# Fitting a minibinder to a bacterial Norphogenetic protein

This site on the bacterial Norphogenetic protein poses a mixed chemical problem. Its helices carry greasy leucine and isoleucine side chains among charges of both signs, while its loops offer tyrosine rings and polar backbone groups. A binder has to cover the nonpolar parts without leaving the polar ones cut off from both water and partners.

The target sequence, which may be one domain of the protein: MGVMPECYLMNTVIILASGPSLTLADCDTAINSRLPVIAVNSTWEAVPECGYIYAGDYRWWKYNIDKLPEGPERWTCNKLAQEGFGINYHQPQYTGGYNSGLRAIMFAEYMGAKNILILGYDCSVADGLHWHGQHTMTGNPTELLTKIWQSEFLSLSHYLDGKARVFNCSRKTALDCFPIFSFGEALELV

The starting design, a 63-residue minibinder: MITHEDDEDKDLKVRVETEDFELVYMQESNEIKKYKPVSEKELEEAAIMAAEKFNEMAREIYG

Computed backbone of the complex, before any changes:
Amino acid sequence: MGVMPECYLMNTVIILASGPSLTLADCDTAINSRLPVIAVNSTWEAVPECGYIYAGDYRWWKYNIDKLPEGPERWTCNKLAQEGFGINYHQPQYTGGYNSGLRAIMFAEYMGAKNILILGYDCSVADGLHWHGQHTMTGNPTELLTKIWQSEFLSLSHYLDGKARVFNCSRKTALDCFPIFSFGEALELV
Amino acid sequence: MITHEDDEDKDLKVRVETEDFELVYMQESNEIKKYKPVSEKELEEAAIMAAEKFNEMAREIYG
Repeated sequence: MGVMPECYLMNTVIILASGPSLTLADCDTAINSRLPVIAVNSTWEAVPECGYIYAGDYRWWKYNIDKLPEGPERWTCNKLAQEGFGINYHQPQYTGGYNSGLRAIMFAEYMGAKNILILGYDCSVADGLHWHGQHTMTGNPTELLTKIWQSEFLSLSHYLDGKARVFNCSRKTALDCFPIFSFGEALELV
Repeated sequence: MITHEDDEDKDLKVRVETEDFELVYMQESNEIKKYKPVSEKELEEAAIMAAEKFNEMAREIYG
């Protein structure tokens, strides 16, 4: 266990992901709260004072590890990234989804969090990708992905019942399996 | 056909190939190339299959 001395101090944890609705003001509020802050993937660029950087993809670590500030702890659910970069590893007990946002929630629960505030979990898309080939029509891969994501998060919500409460504080979100609150409201409740 | 790719990035990809389309499911994205008209239902079924296969293999590789 890589976080033993601090586990009991992490009753409430804030997770910031890179959804378009995340603002710099949200990042400032998160840091000023003095609560533990997890930044998912490249969200650390907006909140380098965070306590934890979490990412699931090996290639994300490969391309980003030399850019990272030294203060945040570096955590992953990817054994290959742990071995390749010497970062901390946590194997989530729930394995129904492997997107980094979902796995960061599992990491917060592992740290002992009973209240988990998430921001930047918009889980929606504006446009599909356009690519060209043999006069083929491109699908809408991001819309399909959001439906799969929503299903995985719903299953996670059932797993977390009785273990931890997740407050979706994203300013704009299609993810509705966790109660939606403004960030300020959620901070007052926890 | 469903395949696993592991290259210099060591990230898992599951590819579903048919004569009508190709779908590549990745951890945080997917890519679709359609060669012919394909129903939304057919794409959804393929994506679900790819995601299930991805999760099965990820449990074996990542824990």

All structures and shifts in binding described here are computed, and none has been checked by experiment. Each variant is made from, and compared with, the best design so far.

1. Changing Asn55 to Lys in the binder's helix is predicted to be harmful. Asn55 only grazes the target's Gly96, Gly97, Tyr98 and Glu152, and the lysine variant has no reliable pose. A longer, charged side chain may fit poorly against this loop, despite the acid nearby.

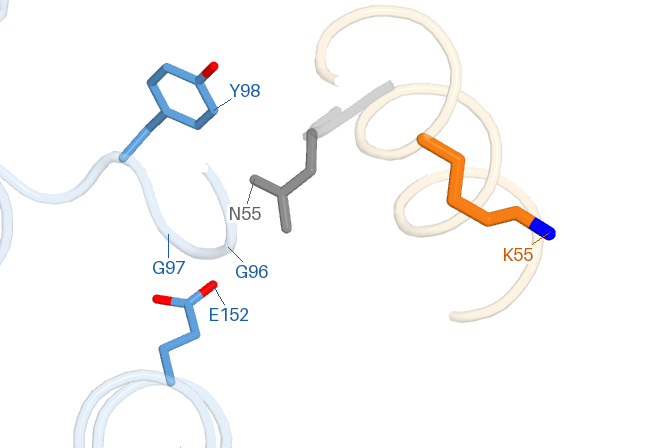
Asn55 (gray) to Lys (orange), overlaid on the earlier pose, with target Gly96, Gly97, Tyr98 and Glu152 in blue. The close-ups each come from a single predicted structure, whose polar contacts are dashed; the description keeps to bonds found in a majority of the models.

2. Met26 to Tyr, in the binder's third strand, gives a poorer predicted binder. The methionine makes only glancing contact with target Arg59. A rigid ring could be harder to accommodate, but the variant's placement is too uncertain to say.

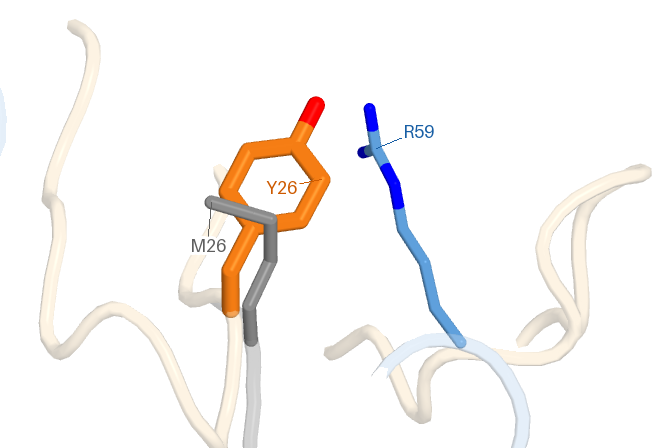
Met26 to Tyr, with target Arg59.

3. Gly63 to Val, at the binder's C-terminus, underperforms in silico. The glycine backbone hydrogen-bonds to target Gln91, whereas the valine variant cannot be placed with confidence. Perhaps the chain end needs glycine's small size or flexibility.

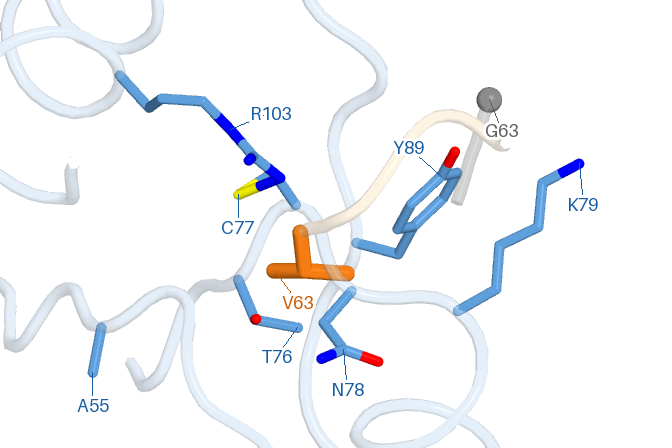
Gly63 to Val, overlaid on the earlier pose, with target Asn78, Lys79 and Tyr89.

4. Leu43 to Val, in the binder's helix, is predicted to be damaging. Leu43 just reaches target Leu144, and no dependable pose emerges with valine. Valine is shorter and less suited to a helix, so the cost could lie in the binder's own fold.

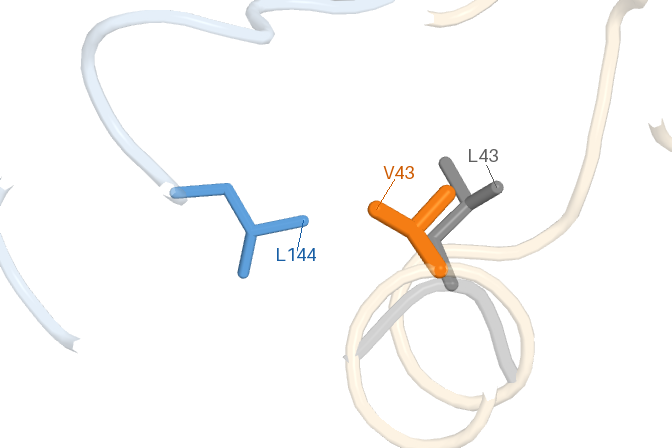
Leu43 to Val, overlaid on the earlier pose, with target Leu144.

5. Lys10 to Leu in the binder's second strand, together with Gly63 to Arg, is inferior by the score. Lys10 rests against target Tyr58 and Leu80, but the variant's contacts are unresolved. Losing the terminal glycine is a plausible cause, given variant 3, although either change could contribute. The starting design remains the best so far.

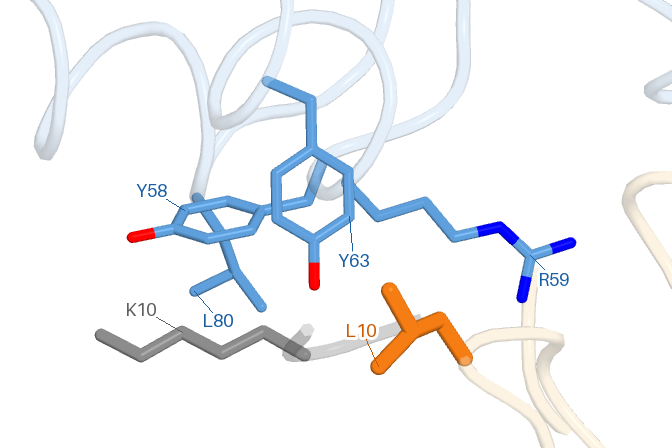
Lys10 to Leu, overlaid on the earlier pose, with target Tyr58, Arg59, Tyr63 and Leu80.

6. Asn30 to Met, in the binder's fourth strand, gives a far better predicted binder. Asparagine touches only target Pro141, while methionine also reaches Leu144 and Leu145. The likely benefit is a flexible, nonpolar chain covering a greasy patch that a short amide suits poorly. Elsewhere, binder Gln27 gains a hydrogen bond to the backbone of target Gly56, and binder Asp11 loses its contacts with target Tyr58. Met30 is carried forward.

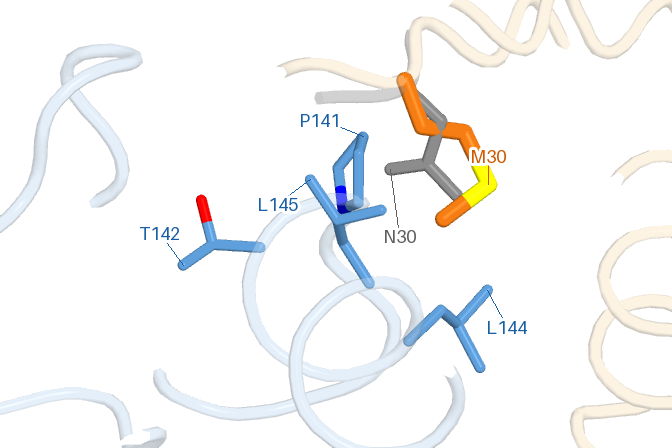
Asn30 to Met, with target Pro141, Thr142, Leu144 and Leu145.

7. Pairing Lys10 to Leu with Ala58 to Arg, in the binder's helix, is predicted to be harmful. Leu10 keeps lysine's contacts with target Tyr58 and Leu80. Arg58 stays against target Tyr98 and hydrogen-bonds to the Gly56 backbone, while binder Gln27 loses its bond there. Arginine may crowd this spot, but the pair does not separate the two effects.

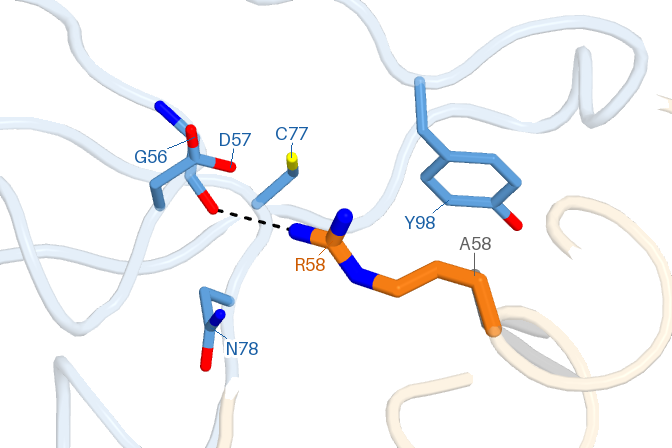
Ala58 to Arg, with target Gly56, Asp57 and Tyr98.

8. Arg59 to Glu, in the binder's helix, is predicted to be tolerated. Glutamate still touches target Thr95, but gives up arginine's hydrogen bond to that residue's backbone and its contact with target Tyr98. Neither those contacts nor the positive charge seems essential. The binder keeps Arg59.

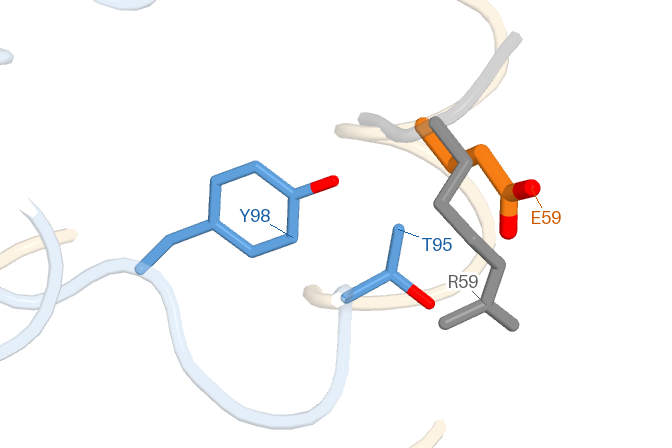
Binder Arg59 to Glu, with target Thr95 and Tyr98.

9. Trimming the binder's Lys10 to Gly is predicted to be harmless. Contact with target Tyr58 and Leu80 nearly vanishes, which suggests that lysine's packing there contributes little. With no gain, the change is left behind.

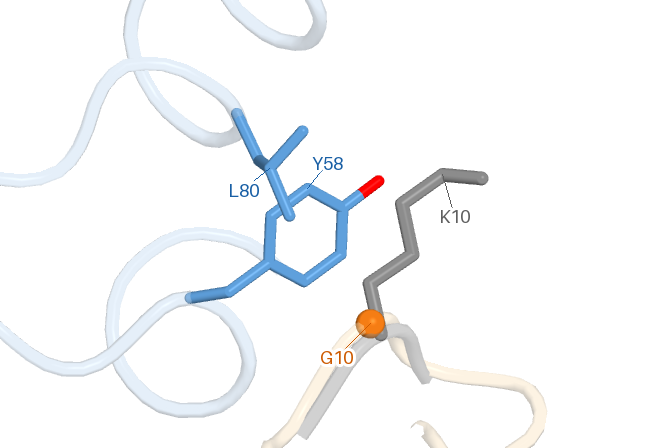
Lys10 to Gly, with target Tyr58 and Leu80.

10. Asp11 to Gln, in the binder's second strand, outperforms the best design so far in silico. Aspartate forms a salt bridge with target Arg59 and a hydrogen bond to its backbone, but also sits near the negative target Asp57. Neutral glutamine merely brushes Arg59. Relief from repulsion apparently outweighs the lost bonds, and Gln11 is kept alongside Met30.

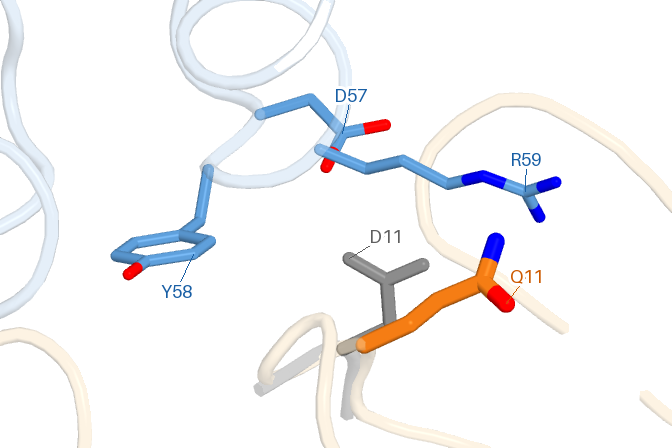
Asp11 to Gln, with target Asp57, Tyr58 and Arg59.

11. Changing the binder's Arg59 to Tyr leaves predicted binding about level. Like glutamate, tyrosine retains contact with target Thr95 while losing the hydrogen bond and the Tyr98 contact. Basic, acidic and aromatic residues all fare similarly here, and arginine stays.

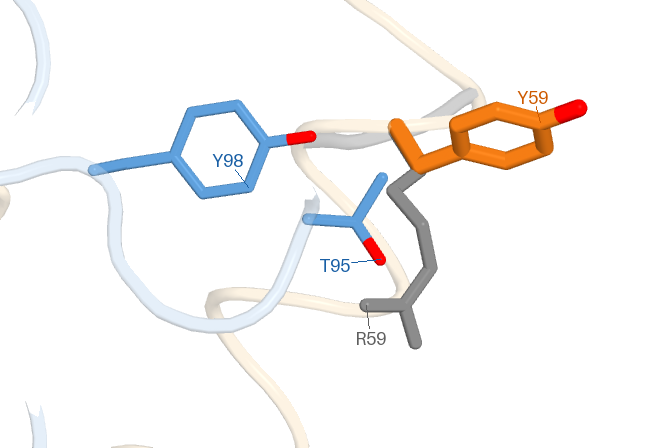
Binder Arg59 to Tyr, with target Thr95 and Tyr98.

12. Lys10 to Arg in the binder is predicted to be tolerated. Arginine preserves the charge and lies against the same target residues, Tyr58 and Leu80. Since glycine does about as well, this position seems undemanding. Lys10 remains.

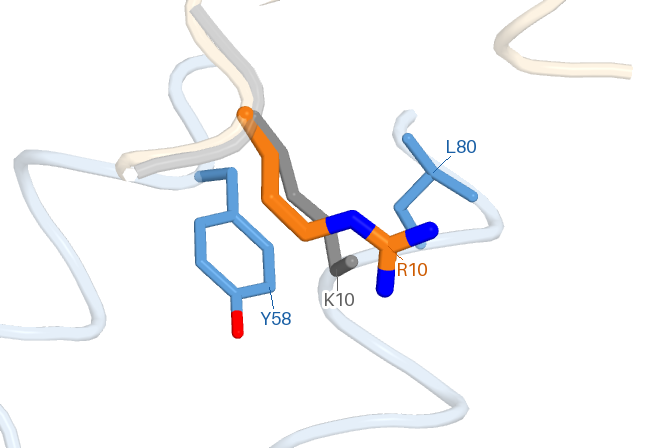
Lys10 to Arg, with target Tyr58 and Leu80.

13. Ala58 to Ile, in the binder's helix, makes a poorer predicted binder. Both residues touch target Tyr98, but their surroundings differ. Binder Gln27 loses its hydrogen bond to target Gly56, and binder Tyr62 loses a backbone bond to target Lys79 while shifting from Tyr98 to Leu80. Extra bulk probably displaces these neighbors, which would also fit the arginine in variant 7.

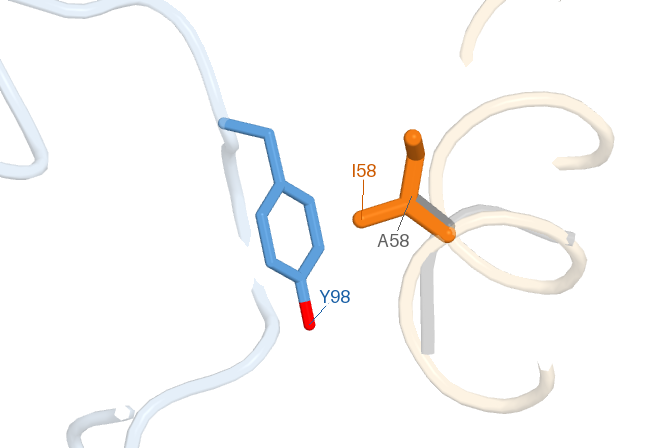
Ala58 to Ile, with target Tyr98.

14. Glu44 to Gln, also in the binder's helix, is predicted to be harmless. Acid and amide both lean on target Leu144, so their shared shape may matter more than charge. Glu44 is retained.

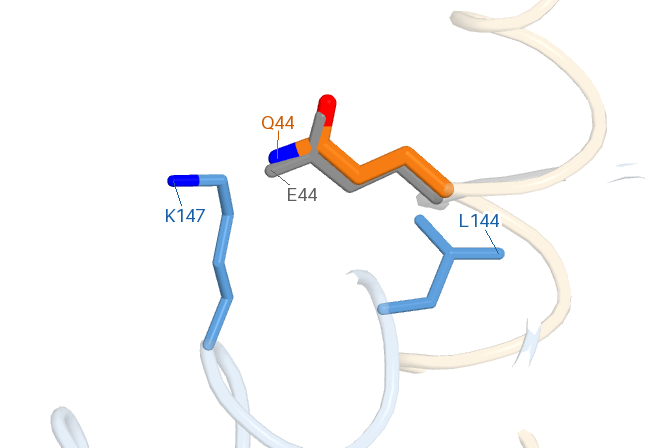
Glu44 to Gln, with target Leu144 and Lys147.

15. Gln27 to Asn in a binder loop, combined with Tyr62 to Thr in the helix, underperforms in silico. Asn27 keeps a hydrogen bond to the target backbone at Tyr98 but trades the one at Gly56 for Asn99. Thr62 gains a bond to target Gln91, yet loses tyrosine's packing against Asn78 and Tyr98 and the backbone bond to Lys79. Binder Glu28 also ends up near the like-charged target Asp57. Lost packing or added repulsion could be responsible, and neither change is tested alone.

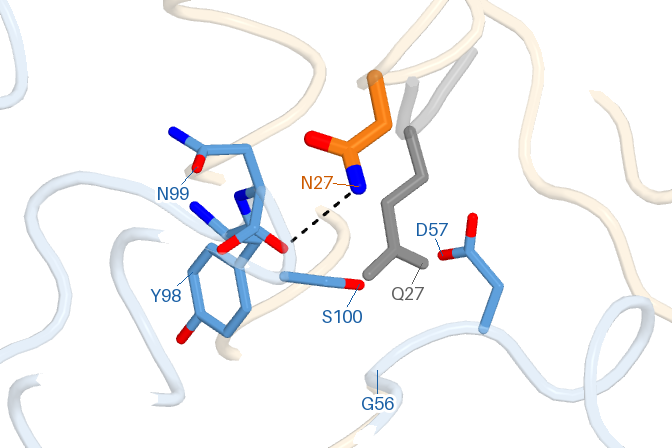
Gln27 to Asn, with target Gly56, Asp57, Tyr98 and Asn99.

16. Asp6 to Leu in the binder's first strand, combined with Gln27 to Pro, is predicted to be advantageous. Asp6 has no steady target contact, and leucine only skims target Leu80. Proline gives up glutamine's hydrogen bonds to target Gly56 and Tyr98, instead nestling against Tyr98 and Asn99 while its backbone bonds to Trp149. Binder Phe54 also gains contact with target Tyr98, though binder Arg59 and Tyr62 each lose a hydrogen bond. Proline may stiffen the loop in a useful shape, but the credit belongs to the pair, and both changes are kept.

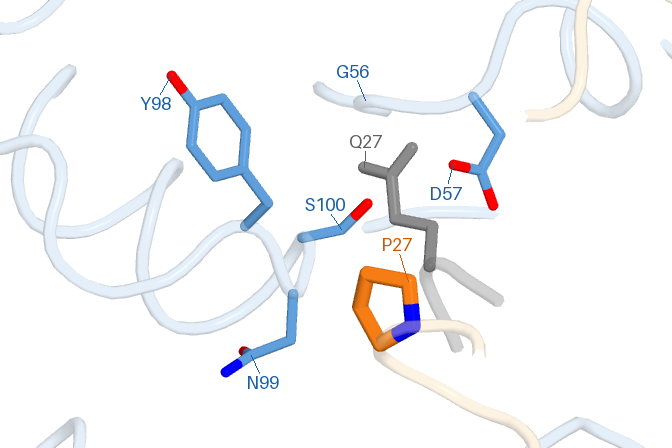
Gln27 to Pro, with target Gly56, Asp57, Tyr98 and Asn99.

17. Glu28 to Val, in the same binder loop, is about even by the score. Glutamate hydrogen-bonds to the side chain and backbone of target Ser100, whereas valine lightly touches Gly128, His132, Leu145 and Trp149. New hydrogen bonds elsewhere, including one from binder Asn55 to target Glu152, may compensate. Glu28 stays.

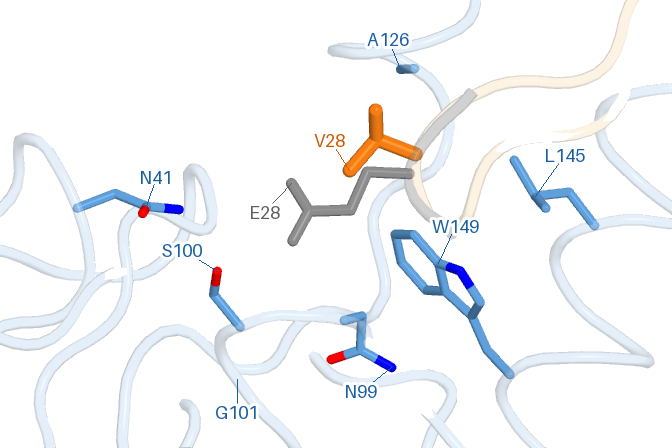
Glu28 to Val, with target Ser100, Leu145 and Trp149.

The best design overall is variant 16, a far better predicted binder than the start, with a confidently modelled interface. It carries Asp6 to Leu, Asp11 to Gln, Gln27 to Pro and Asn30 to Met.

Its sequence: MITHELDEDKQLKVRVETEDFELVYMPESMEIKKYKPVSEKELEEAAIMAAEKFNEMAREIYG

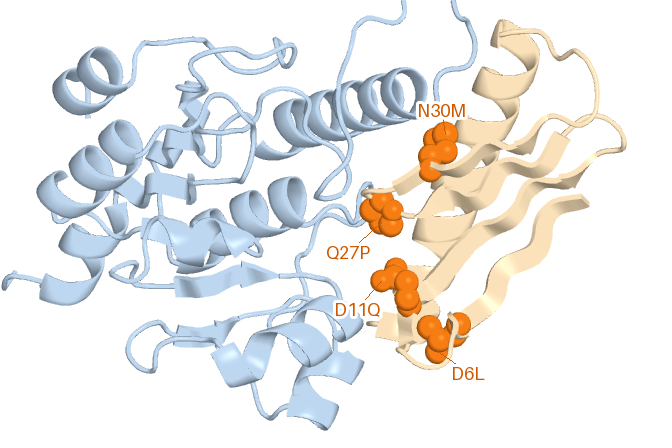
The final complex, with the target in pale blue, the binder in pale orange and side chains that differ from the start as orange spheres.

What does this target want from a binder? Above all, the predictions favor nonpolar cover for the target helix bearing Pro141, Leu144, Leu145 and Ile148. Methionine at binder position 30 supplies it, flanked by Tyr25, Ile32, Ala47 and Ala51. Target Tyr98 is a second hub, surrounded by binder Pro27, Phe54, Asn55 and Ala58. Here the predictions favor a small residue at 58, asparagine over lysine at 55, and proline at 27 when paired with leucine at 6. Near target Asp57, they prefer a neutral amide to an acid at binder position 11, even at the price of a salt bridge.

They also favor keeping the binder's Met26, Leu43 and terminal Gly63, and less certainly Tyr62, while positions 10, 28, 44 and 59 tolerate the single changes tried. The things to avoid, by these predictions, are a short polar residue facing the greasy patch, an acid at position 11, and added bulk at 58 or at the chain's end.